Antibody Fv variants against Nitrosomonas glutaredoxin 2

The target was glutaredoxin 2 from Nitrosomonas, a member of a family of small thiol redox proteins. The site was a largely helical surface adjoining an aromatic loop segment. Every structure and every statement about binding below came from computational prediction, not measurement.

Target sequence: MNNRAELRKLIVYGREGCHLCEDMIASLGDLQKEFRFEFVVINIDKDENLTRLYNERVPVLFAVKEKKELCHYFLDLEAFNAYLA

Starting Fv: VH: EVQLLESGGGLVQPGGSLRLSCAASGFTFSDYVMSWVRQAPGKGLEWVSSIMPRTGPTYYADSVKGRFTISRDNSKNTLYLQMNSLRAEDTAVYYCARLALGKSAGAGAFDVWGQGTTVTVSS VL: QAVLTQPASLSASPGASASLTCTLRSGLNVRHFLIYWYQQKPGSPPQYLLRYYSDGYKQQGSGVPSRFSGSKDASANAGILLISGLQSEDEADYYCMIRRKTSWVFGGGTKLTVL

Co-folded model of the target and the binder:
């Protein structure tokens, strides 16, 4: 119960000019009105390792503490709700 | 003005093949998820297939996996659906549809539809 | 069991309200889904109306009158499309839709008759 009160941190791995990335980012911004979490956007093209991992897969929603991908391309609200529950 | 125009429908026997086309105009085609959605006579809507932007992956409904192939030619602003091993239950109007972008009204919905092309599978 | 279930038909009088339901199958919880709604008139392709997740996360389609609105009934495990002030042009088929990962699922549709 108290662990779910901790502020969860997510990463959106994306790139410039990615419309699906814009979609996910806008949706997460709206969801912050109802859920306590923060997120940052990381441009994969500024890091060769990230580009190798995520090229052709952006956007990727990643849970920092759990070190796992929650979804890619589209926001998975089932996975998102399960993660924040 | 954003437009989608399907073509290639027709009458075909069970086991036959058809290739549908969808000509797109008025938007940057390569940036969008494009989809096929069908509607059998007197029935509801059924999603068939989608293709991610640019050269992205393809996805299919279970009812068509292994028989249908979605593709796109971004240089011609054209979406395709290759339909093989056609069955009577594939009889439908096939719509080309665009998935809206996150910054536009209706993001995540199919916001632009063609008028459809009719496929009839009958012996 | 179908993923989304809609009643086949519904009738209502001009000026009244219609409440169209989209029920998720057991094992799915409507509060976890963004519900999209489409209108289709005879001989025409569908048109996007609106989407609803919550009052803080919803969107009206471009040009869609405010008398169309979305909500949820958690006890019925259902998304709701409310059409108030019914007009004759609201007579149409209505479809709900959800996305599951990279799959899109439509309900069977409801034919709304305005008497």
């Amino acid at each position: 119960m108290n662990n779910r009160a901790e502020l969860r941190k997510l990463i959106v791995y994306g790139r410039e000019g990615c419309h699906l990335c814009e979609d996910m980012i806008a949706s997460l911004g709206d969801l912050q009105k109802e859920f306590r979490f923060e997120f940052v956007v990381i441009n994969i093209d500024k890091d060769e390792n990230l580009t190798r991992l995520y090229n052709e897969r952006v956007p990727v929603l990643f849970a920092v503490k759990e070190k796992k991908e929650l979804c890619h391309y589209f926001l998975d609200l089932e996975a998102f709700n399960a993660y924040l529950a | 003005e954003v437009q989608l125009l399907e073509s290639g429908g027709g009458l075909v026997q069970p086991g036959g093949s058809l290739r549908l086309s969808c000509a797109a105009s008025g938007f940057t085609f390569s940036d969008y998820v494009m989809s096929w959605v069908r509607q059998a006579p007197g029935k509801g809507l059924e999603w068939v297939s989608s293709i991610m932007p640019r050269t992205g992956p393809t996805y299919y409904a279970d009812s068509v996996k292994g028989r249908f192939t979605i593709s796109r030619d971004n240089s011609k602003n054209t979406l395709y659906l290759q339909m093989n091993s056609l069955r009577a239950e594939d009889t439908a109007v096939y719509y080309c549809a665009r998935l809206a972008l996150g910054k536009s009204a209706g993001a995540g919905a199919f916001d632009v539809w063609g008028q459809g092309t009719t496929v009839t599978v009958s012996s | 069991q179908a993923v989304l279930t809609q009643p086949a038909s519904l009738s209502a009088s001009p000026g009244a309200s219609a409440s169209l339901t989209c029920t998720l199958r057991s094992g799915l919880n409507v509060r976890h889904f963004l519900i999209y709604w489409y209108q289709q008139k005879p001989g025409s392709p569908p048109q996007y109306l609106l989407r609803y997740y919550s009052d803080g996360y919803k969107q009206q389609g471009s040009g869609v009158p405010s008398r169309f609105s979305g909500s949820k009934d958690a006890s019925a495990n259902a998304g709701i499309l409310l059409i108030s002030g019914l007009q004759s042009e609201d007579e149409a088929d209505y479809y709900c839709m959800i996305r599951r990962k990279t799959s899109w699922v439509f309900g069977g549709g409801t034919k709304l008759t305005v008497l």

Binder residues carry the prefix H: (heavy chain) or L: (light chain), target residues carry none, and numbering is sequential along each chain. Initially, the heavy chain covered His19, Leu20 and Tyr73, and both chains met around Phe74. CDR-L2 lay across Ser27, Asp30, Leu31, Glu34 and Leu77, while CDR-L1 faced Glu78 and Asn81. Each mutant was made from, and ranked against, the best design so far, termed the incumbent.

The swap H:G102L replaced a CDR-H3 glycine that only grazed Asp23. The variant was assessed, and the predicted effect was inconsequential. The leucine rested against Asp23 and its backbone hydrogen-bonded to that residue, but a nonpolar side chain probably gained little beside a carboxylate. The starting design remained the incumbent.

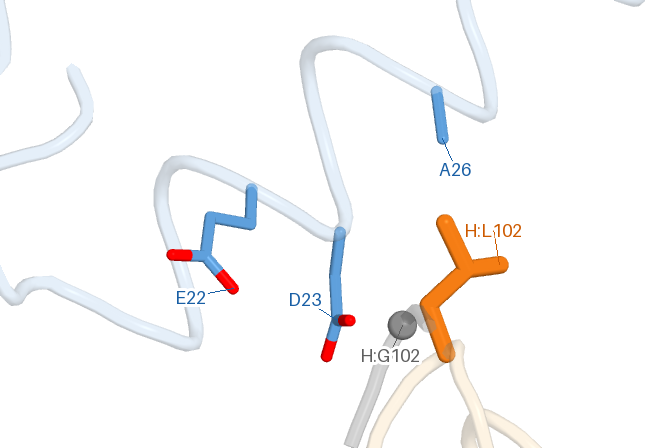
H:G102L is shown with the old side chain in gray, the new one in orange, and target residues Glu22, Asp23 and Ala26 in blue. These views use one predicted model apiece and draw its polar contacts as dashes; only those that persist from model to model count as bonds in the text.

Also in CDR-H3, H:L101E and H:A107L altered a leucine packed against His19 and an alanine in marginal contact with Asp23. The binder bearing both was predicted to perform like the incumbent and was not kept. H:Glu101 still met His19 but brought negative charge near Asp23, while H:Leu107 made no stable contact. A new hydrogen bond from the H:Gly102 backbone to Asp23 may have offset the repulsion.

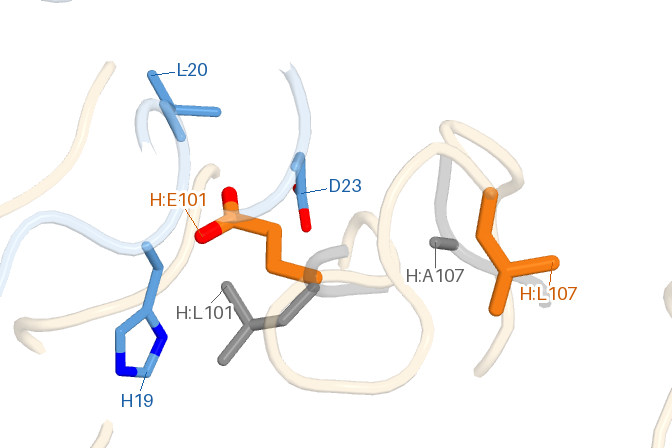
H:L101E and H:A107L are shown with target residues His19, Leu20 and Asp23.

The next mutant combined H:P57Q, at a CDR-H2 proline resting on Tyr73, with L:L34V, at a CDR-L1 leucine that brushed Leu77. Carrying these swaps, the Fv was expected to match the incumbent in binding the target. The glutamine hydrogen-bonded to Tyr73, apparently an even trade for the packing, and the valine stayed at the fringe of Leu77. Neither was retained.

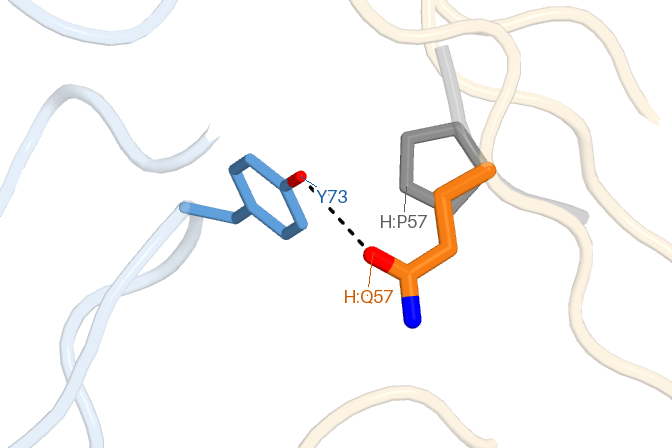
H:P57Q is shown beside target residue Tyr73.

In CDR-L2, L:Y53F was paired with L:G56P. The tyrosine had packed against Leu31 and Leu77 and hydrogen-bonded to Asn81, and the glycine backbone had bonded to Glu34. The computed verdict was neutral, so the incumbent stood. Both hydrogen bonds disappeared, but L:Phe53 kept the packing and reached Phe35, L:Pro56 lay against Glu34, and L:Leu34 settled on Leu77. The added packing may have balanced the polar losses.

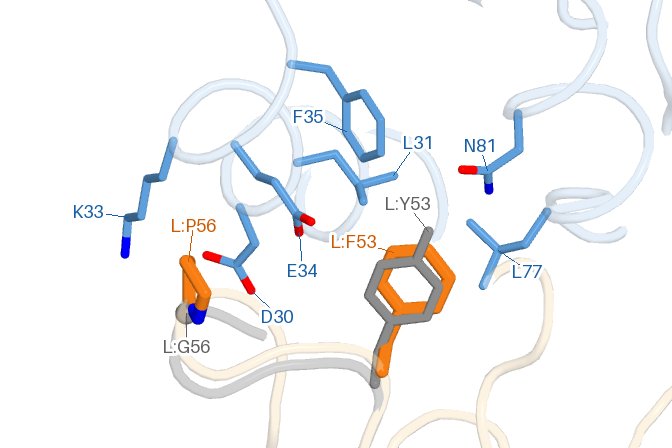
L:Y53F and L:G56P are shown among target residues including Leu31, Glu34, Phe35, Leu77 and Asn81.

H:K103G removed a CDR-H3 lysine side chain that scarcely reached Glu22. The binder bearing it performed like the incumbent in the predictions and was set aside. The glycine had no persistent target contact, and the lysine had presumably contributed little in this background.

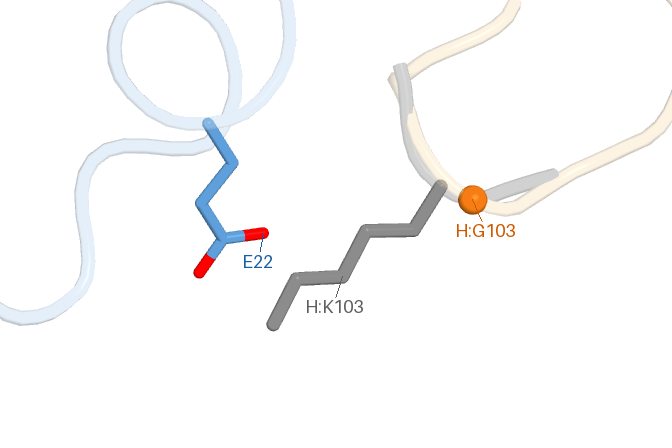
H:K103G is shown near target residue Glu22.

L:Y53I put a branched aliphatic side chain in place of the tyrosine contacting Leu31, Leu77 and Asn81. With this swap, the Fv was predicted to bind less well than the incumbent and was dropped. The complex could not be modelled with confidence, so no contacts could explain the result.

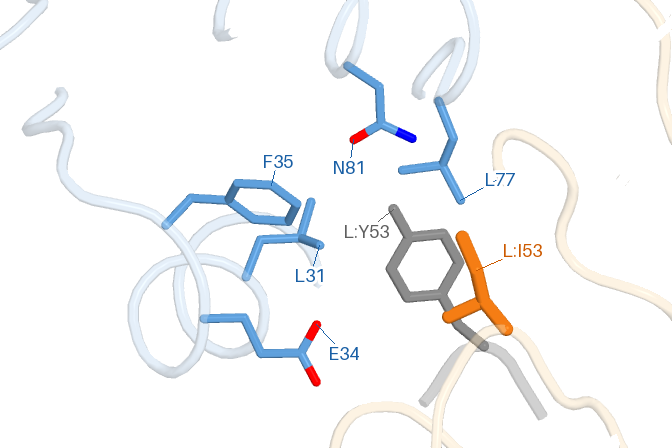
L:Y53I is shown with target residues Leu31, Glu34, Phe35, Leu77 and Asn81.

L:Y53V placed a smaller branched residue at the same position, beside Leu31, Leu77 and Asn81. On evaluation, the swap had little predicted consequence and was not adopted. The valine touched only Leu77, and L:Phe33 came away from Glu78. The ring and the Asn81 hydrogen bond thus seemed dispensable here, although the contacts did not explain why valine fared better than isoleucine.

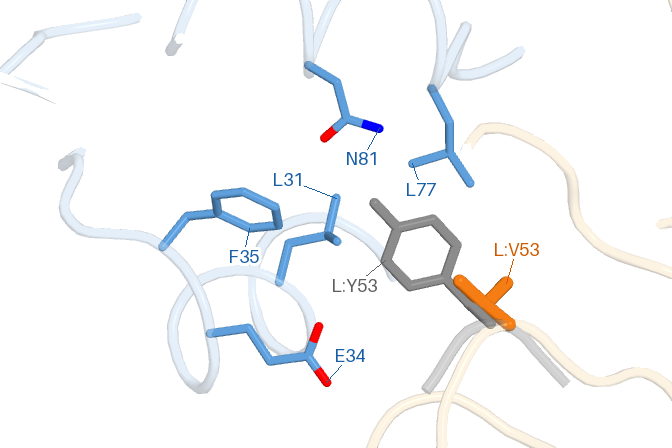
L:Y53V is shown with target residues Leu31, Glu34, Phe35, Leu77 and Asn81.

L:Y57F removed the hydroxyl from another CDR-L2 tyrosine, which hydrogen-bonded to Ser27 and packed against Ser27, Asp30, Leu31 and Leu77. The binder bearing it was predicted to outperform the incumbent and took its place. L:Phe57 stayed against Ser27, Asp30 and Leu31, without the hydrogen bond or the Leu77 contact. A hydroxyl must shed water to enter an interface, and this one may not have repaid that cost.

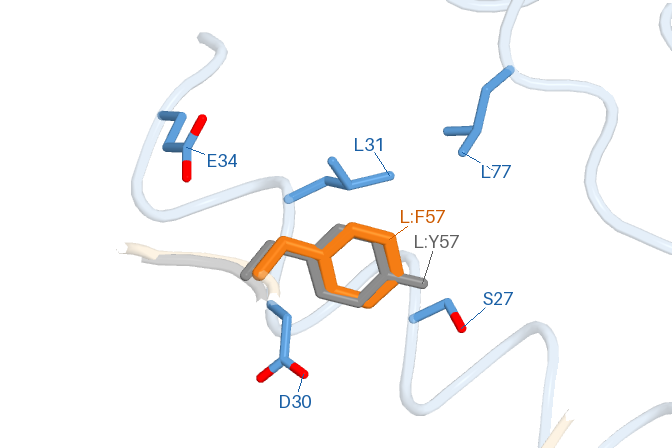
L:Y57F is shown with target residues Ser27, Asp30, Leu31, Glu34 and Leu77.

On that background, H:L101H changed the leucine on His19, and L:H32I changed a CDR-L1 histidine lying against Glu78 and Asn81. Carrying both, the Fv surpassed the incumbent in modelled binding, and both were carried forward. H:His101 kept the packing on His19 and added a hydrogen bond to it, while L:Ile32 retained its predecessor's partners. An imidazole able both to pack and to hydrogen-bond plausibly suited the polar surroundings of His19, but neither swap was tested alone.

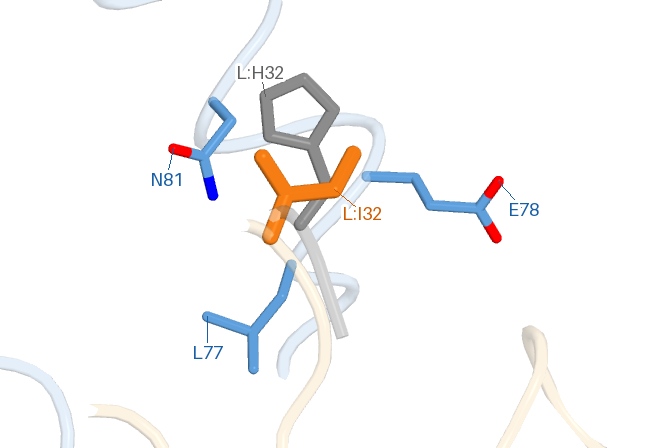
L:H32I is shown with target residues Leu77, Glu78 and Asn81.

In CDR-L3, L:R99Q replaced an arginine that lay against Phe74 and hydrogen-bonded to the Leu75 backbone. The computed verdict was beneficial, and this mutant became the incumbent. The glutamine kept only the Phe74 contact, but H:Val33 now reached Phe74 too. New hydrogen bonds also joined the H:Asp31 backbone to His19, and H:His101 to the His19 backbone. A shorter, neutral residue beside the aromatic ring may have let the heavy chain seat more closely.

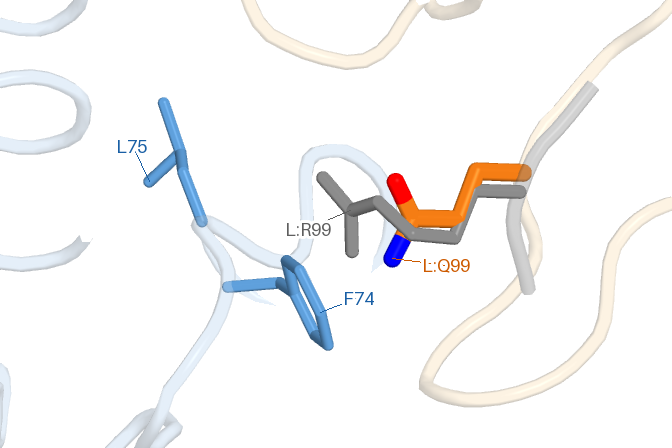
L:R99Q is shown with target residues Phe74 and Leu75.

L:F33Y and L:R100W both altered partners of Glu78: a CDR-L1 phenylalanine packed against it and a CDR-L3 arginine salt-bridged to it. The binder bearing them was predicted to fall far below the incumbent and was discarded. The tyrosine hydrogen-bonded to Glu78, but the tryptophan hardly reached it, and L:Thr102 left Phe74. Loss of the charge pair was a likely cause, although the two swaps were not separated.

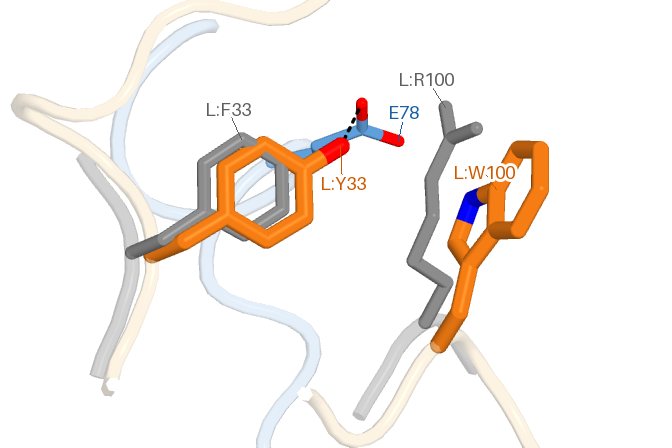
L:F33Y and L:R100W are shown around target residue Glu78.

L:I32Y and L:Q99K replaced the isoleucine against Glu78 and Asn81 and the glutamine against Phe74. With this pair, the Fv trailed the incumbent in predicted binding and was not kept. Both new residues held the same partners, yet the L:Gly56 backbone lost a hydrogen bond to Lys33, and L:Thr102 lost Phe74. A penalty for positive charge at L:99 would agree with the arginine result, but the bulkier tyrosine could equally have been responsible.

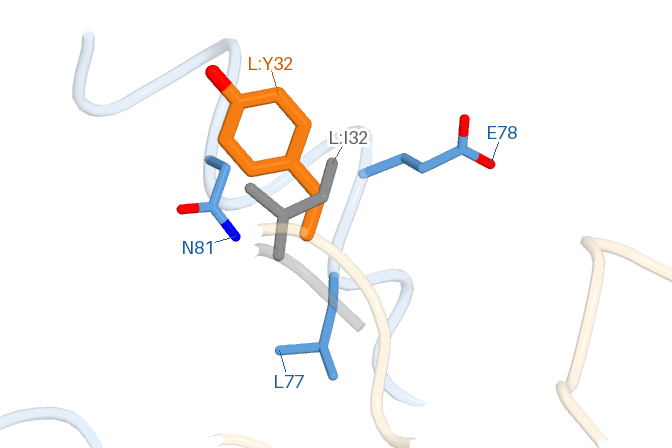
L:I32Y is shown with target residues Leu77, Glu78 and Asn81.

L:Y53T introduced a small polar residue where tyrosine still contacted Leu31, Leu77 and Asn81. The prediction was strongly detrimental, and the tyrosine stayed. Threonine made no lasting contact, and the interface shifted: L:Leu28, L:Arg31 and L:Ile32 met Glu78, Phe35 and Leu77, respectively, while H:Tyr32 left His19 and H:Val33 left Leu20 and Phe74. Since similarly sized valine had been tolerated, albeit in an earlier background, polarity close to the two target leucines was a plausible cause.

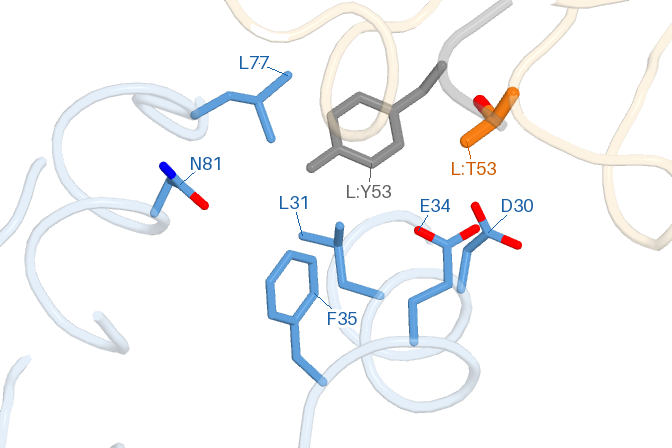
L:Y53T is shown among target residues including Leu31, Phe35, Leu77 and Asn81.

H:Y59W enlarged a CDR-H2 tyrosine at the edge of Tyr73, while L:F33I replaced the phenylalanine on Glu78. The binder bearing both was computed to underperform the incumbent, which was retained. The tryptophan reached Phe74, the isoleucine stayed on Glu78, and H:Met52 gained Leu20. However, His19 lost its H:Asp31 backbone bond and H:Tyr32 packing, and Phe74 lost H:Val33. These losses probably outweighed the gains, though either swap could have caused them.

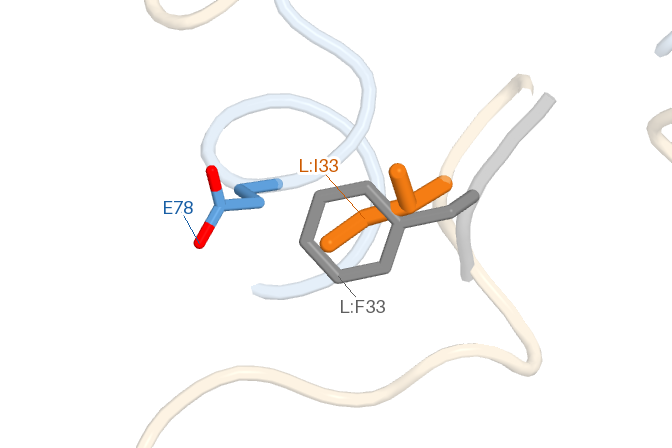
L:F33I is shown beside target residue Glu78.

L:I32L exchanged the isoleucine against Glu78 and Asn81 for its isomer. Carrying leucine, the Fv equalled the incumbent in expected binding and did not replace it. Both contacts persisted, while L:Phe57 gained Leu77 and the L:Gly56 backbone lost its bond to Lys33. The branching pattern at this position seemed to matter little.

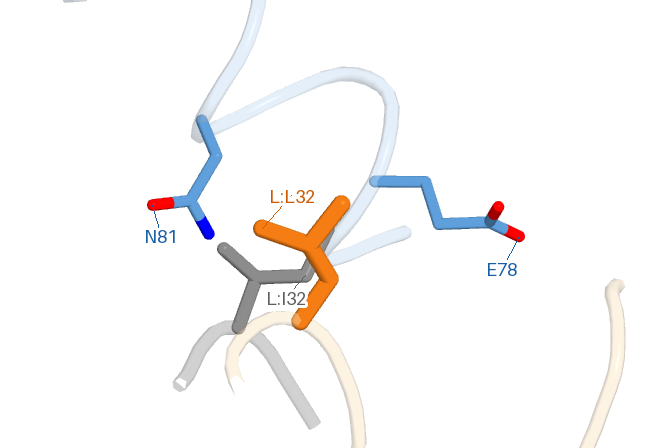
L:I32L is shown with target residues Glu78 and Asn81.

L:F57L substituted an aliphatic side chain for the ring spanning Ser27, Asp30 and Leu31. The variant's predicted binding was much poorer than the incumbent's, and it was rejected. Leucine kept Asp30 and Leu31 but missed Ser27. Although L:Tyr53 gained Phe35, His19 lost its H:Tyr32 packing and the backbone-mediated bonds with H:Asp31 and H:His101. A flat ring along this helix may have helped orient the whole Fv.

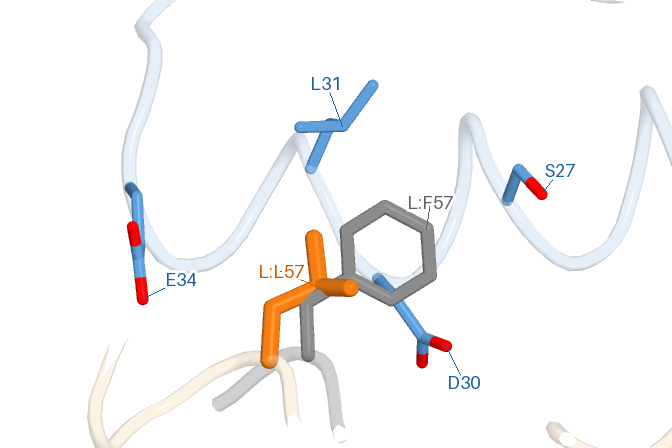
L:F57L is shown with target residues Ser27, Asp30, Leu31 and Glu34.

The best design overall carried H:L101H, L:H32I, L:Y57F and L:R99Q. It ranked far above the start in predicted binding, and its interface was modelled with confidence.

Final Fv: VH: EVQLLESGGGLVQPGGSLRLSCAASGFTFSDYVMSWVRQAPGKGLEWVSSIMPRTGPTYYADSVKGRFTISRDNSKNTLYLQMNSLRAEDTAVYYCARLAHGKSAGAGAFDVWGQGTTVTVSS VL: QAVLTQPASLSASPGASASLTCTLRSGLNVRIFLIYWYQQKPGSPPQYLLRYYSDGFKQQGSGVPSRFSGSKDASANAGILLISGLQSEDEADYYCMIQRKTSWVFGGGTKLTVL

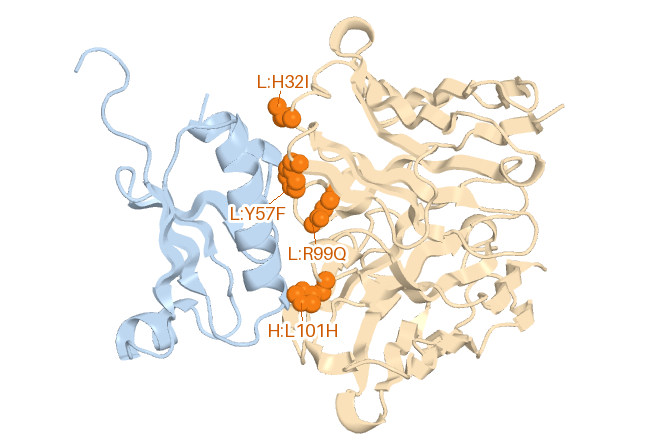
The final complex is shown with the target in pale blue, the binder in pale orange, and side chains differing from the start as orange spheres.

Taken together, the predictions favored nonpolar packing on the helical surface around Leu31 and Leu77. L:57 did best with an aromatic ring lacking a hydroxyl, and leucine was a poor substitute. L:53 retained tyrosine and tolerated valine or, in a paired swap, phenylalanine, but hydrophobicity alone was insufficient, as isoleucine showed. Near Glu78, the favored arrangement was isoleucine or leucine at L:32, phenylalanine at L:33 and a salt-bridging arginine at L:100, though that evidence came mostly from paired swaps.

Around Phe74, the predictions favored an uncharged enclosure formed by H:Val33, H:Met52, H:Leu99, L:Gln99, L:Thr102 and L:Trp104. At the more polar end of the site, H:Asp31 and H:Tyr32 held His19, and H:His101 hydrogen-bonded to Glu22, Asp23 and the His19 backbone. The final model also had salt bridges from H:Lys103 to Asp30 and from L:Lys101 to Asp76. The results argued against threonine or isoleucine at L:53, loss of the L:57 ring and, more tentatively, positive charge at L:99 or removal of the Glu78 salt bridge. New contacts alone did not ensure better predicted binding, particularly when the hold on His19 or Phe74 loosened at the same time.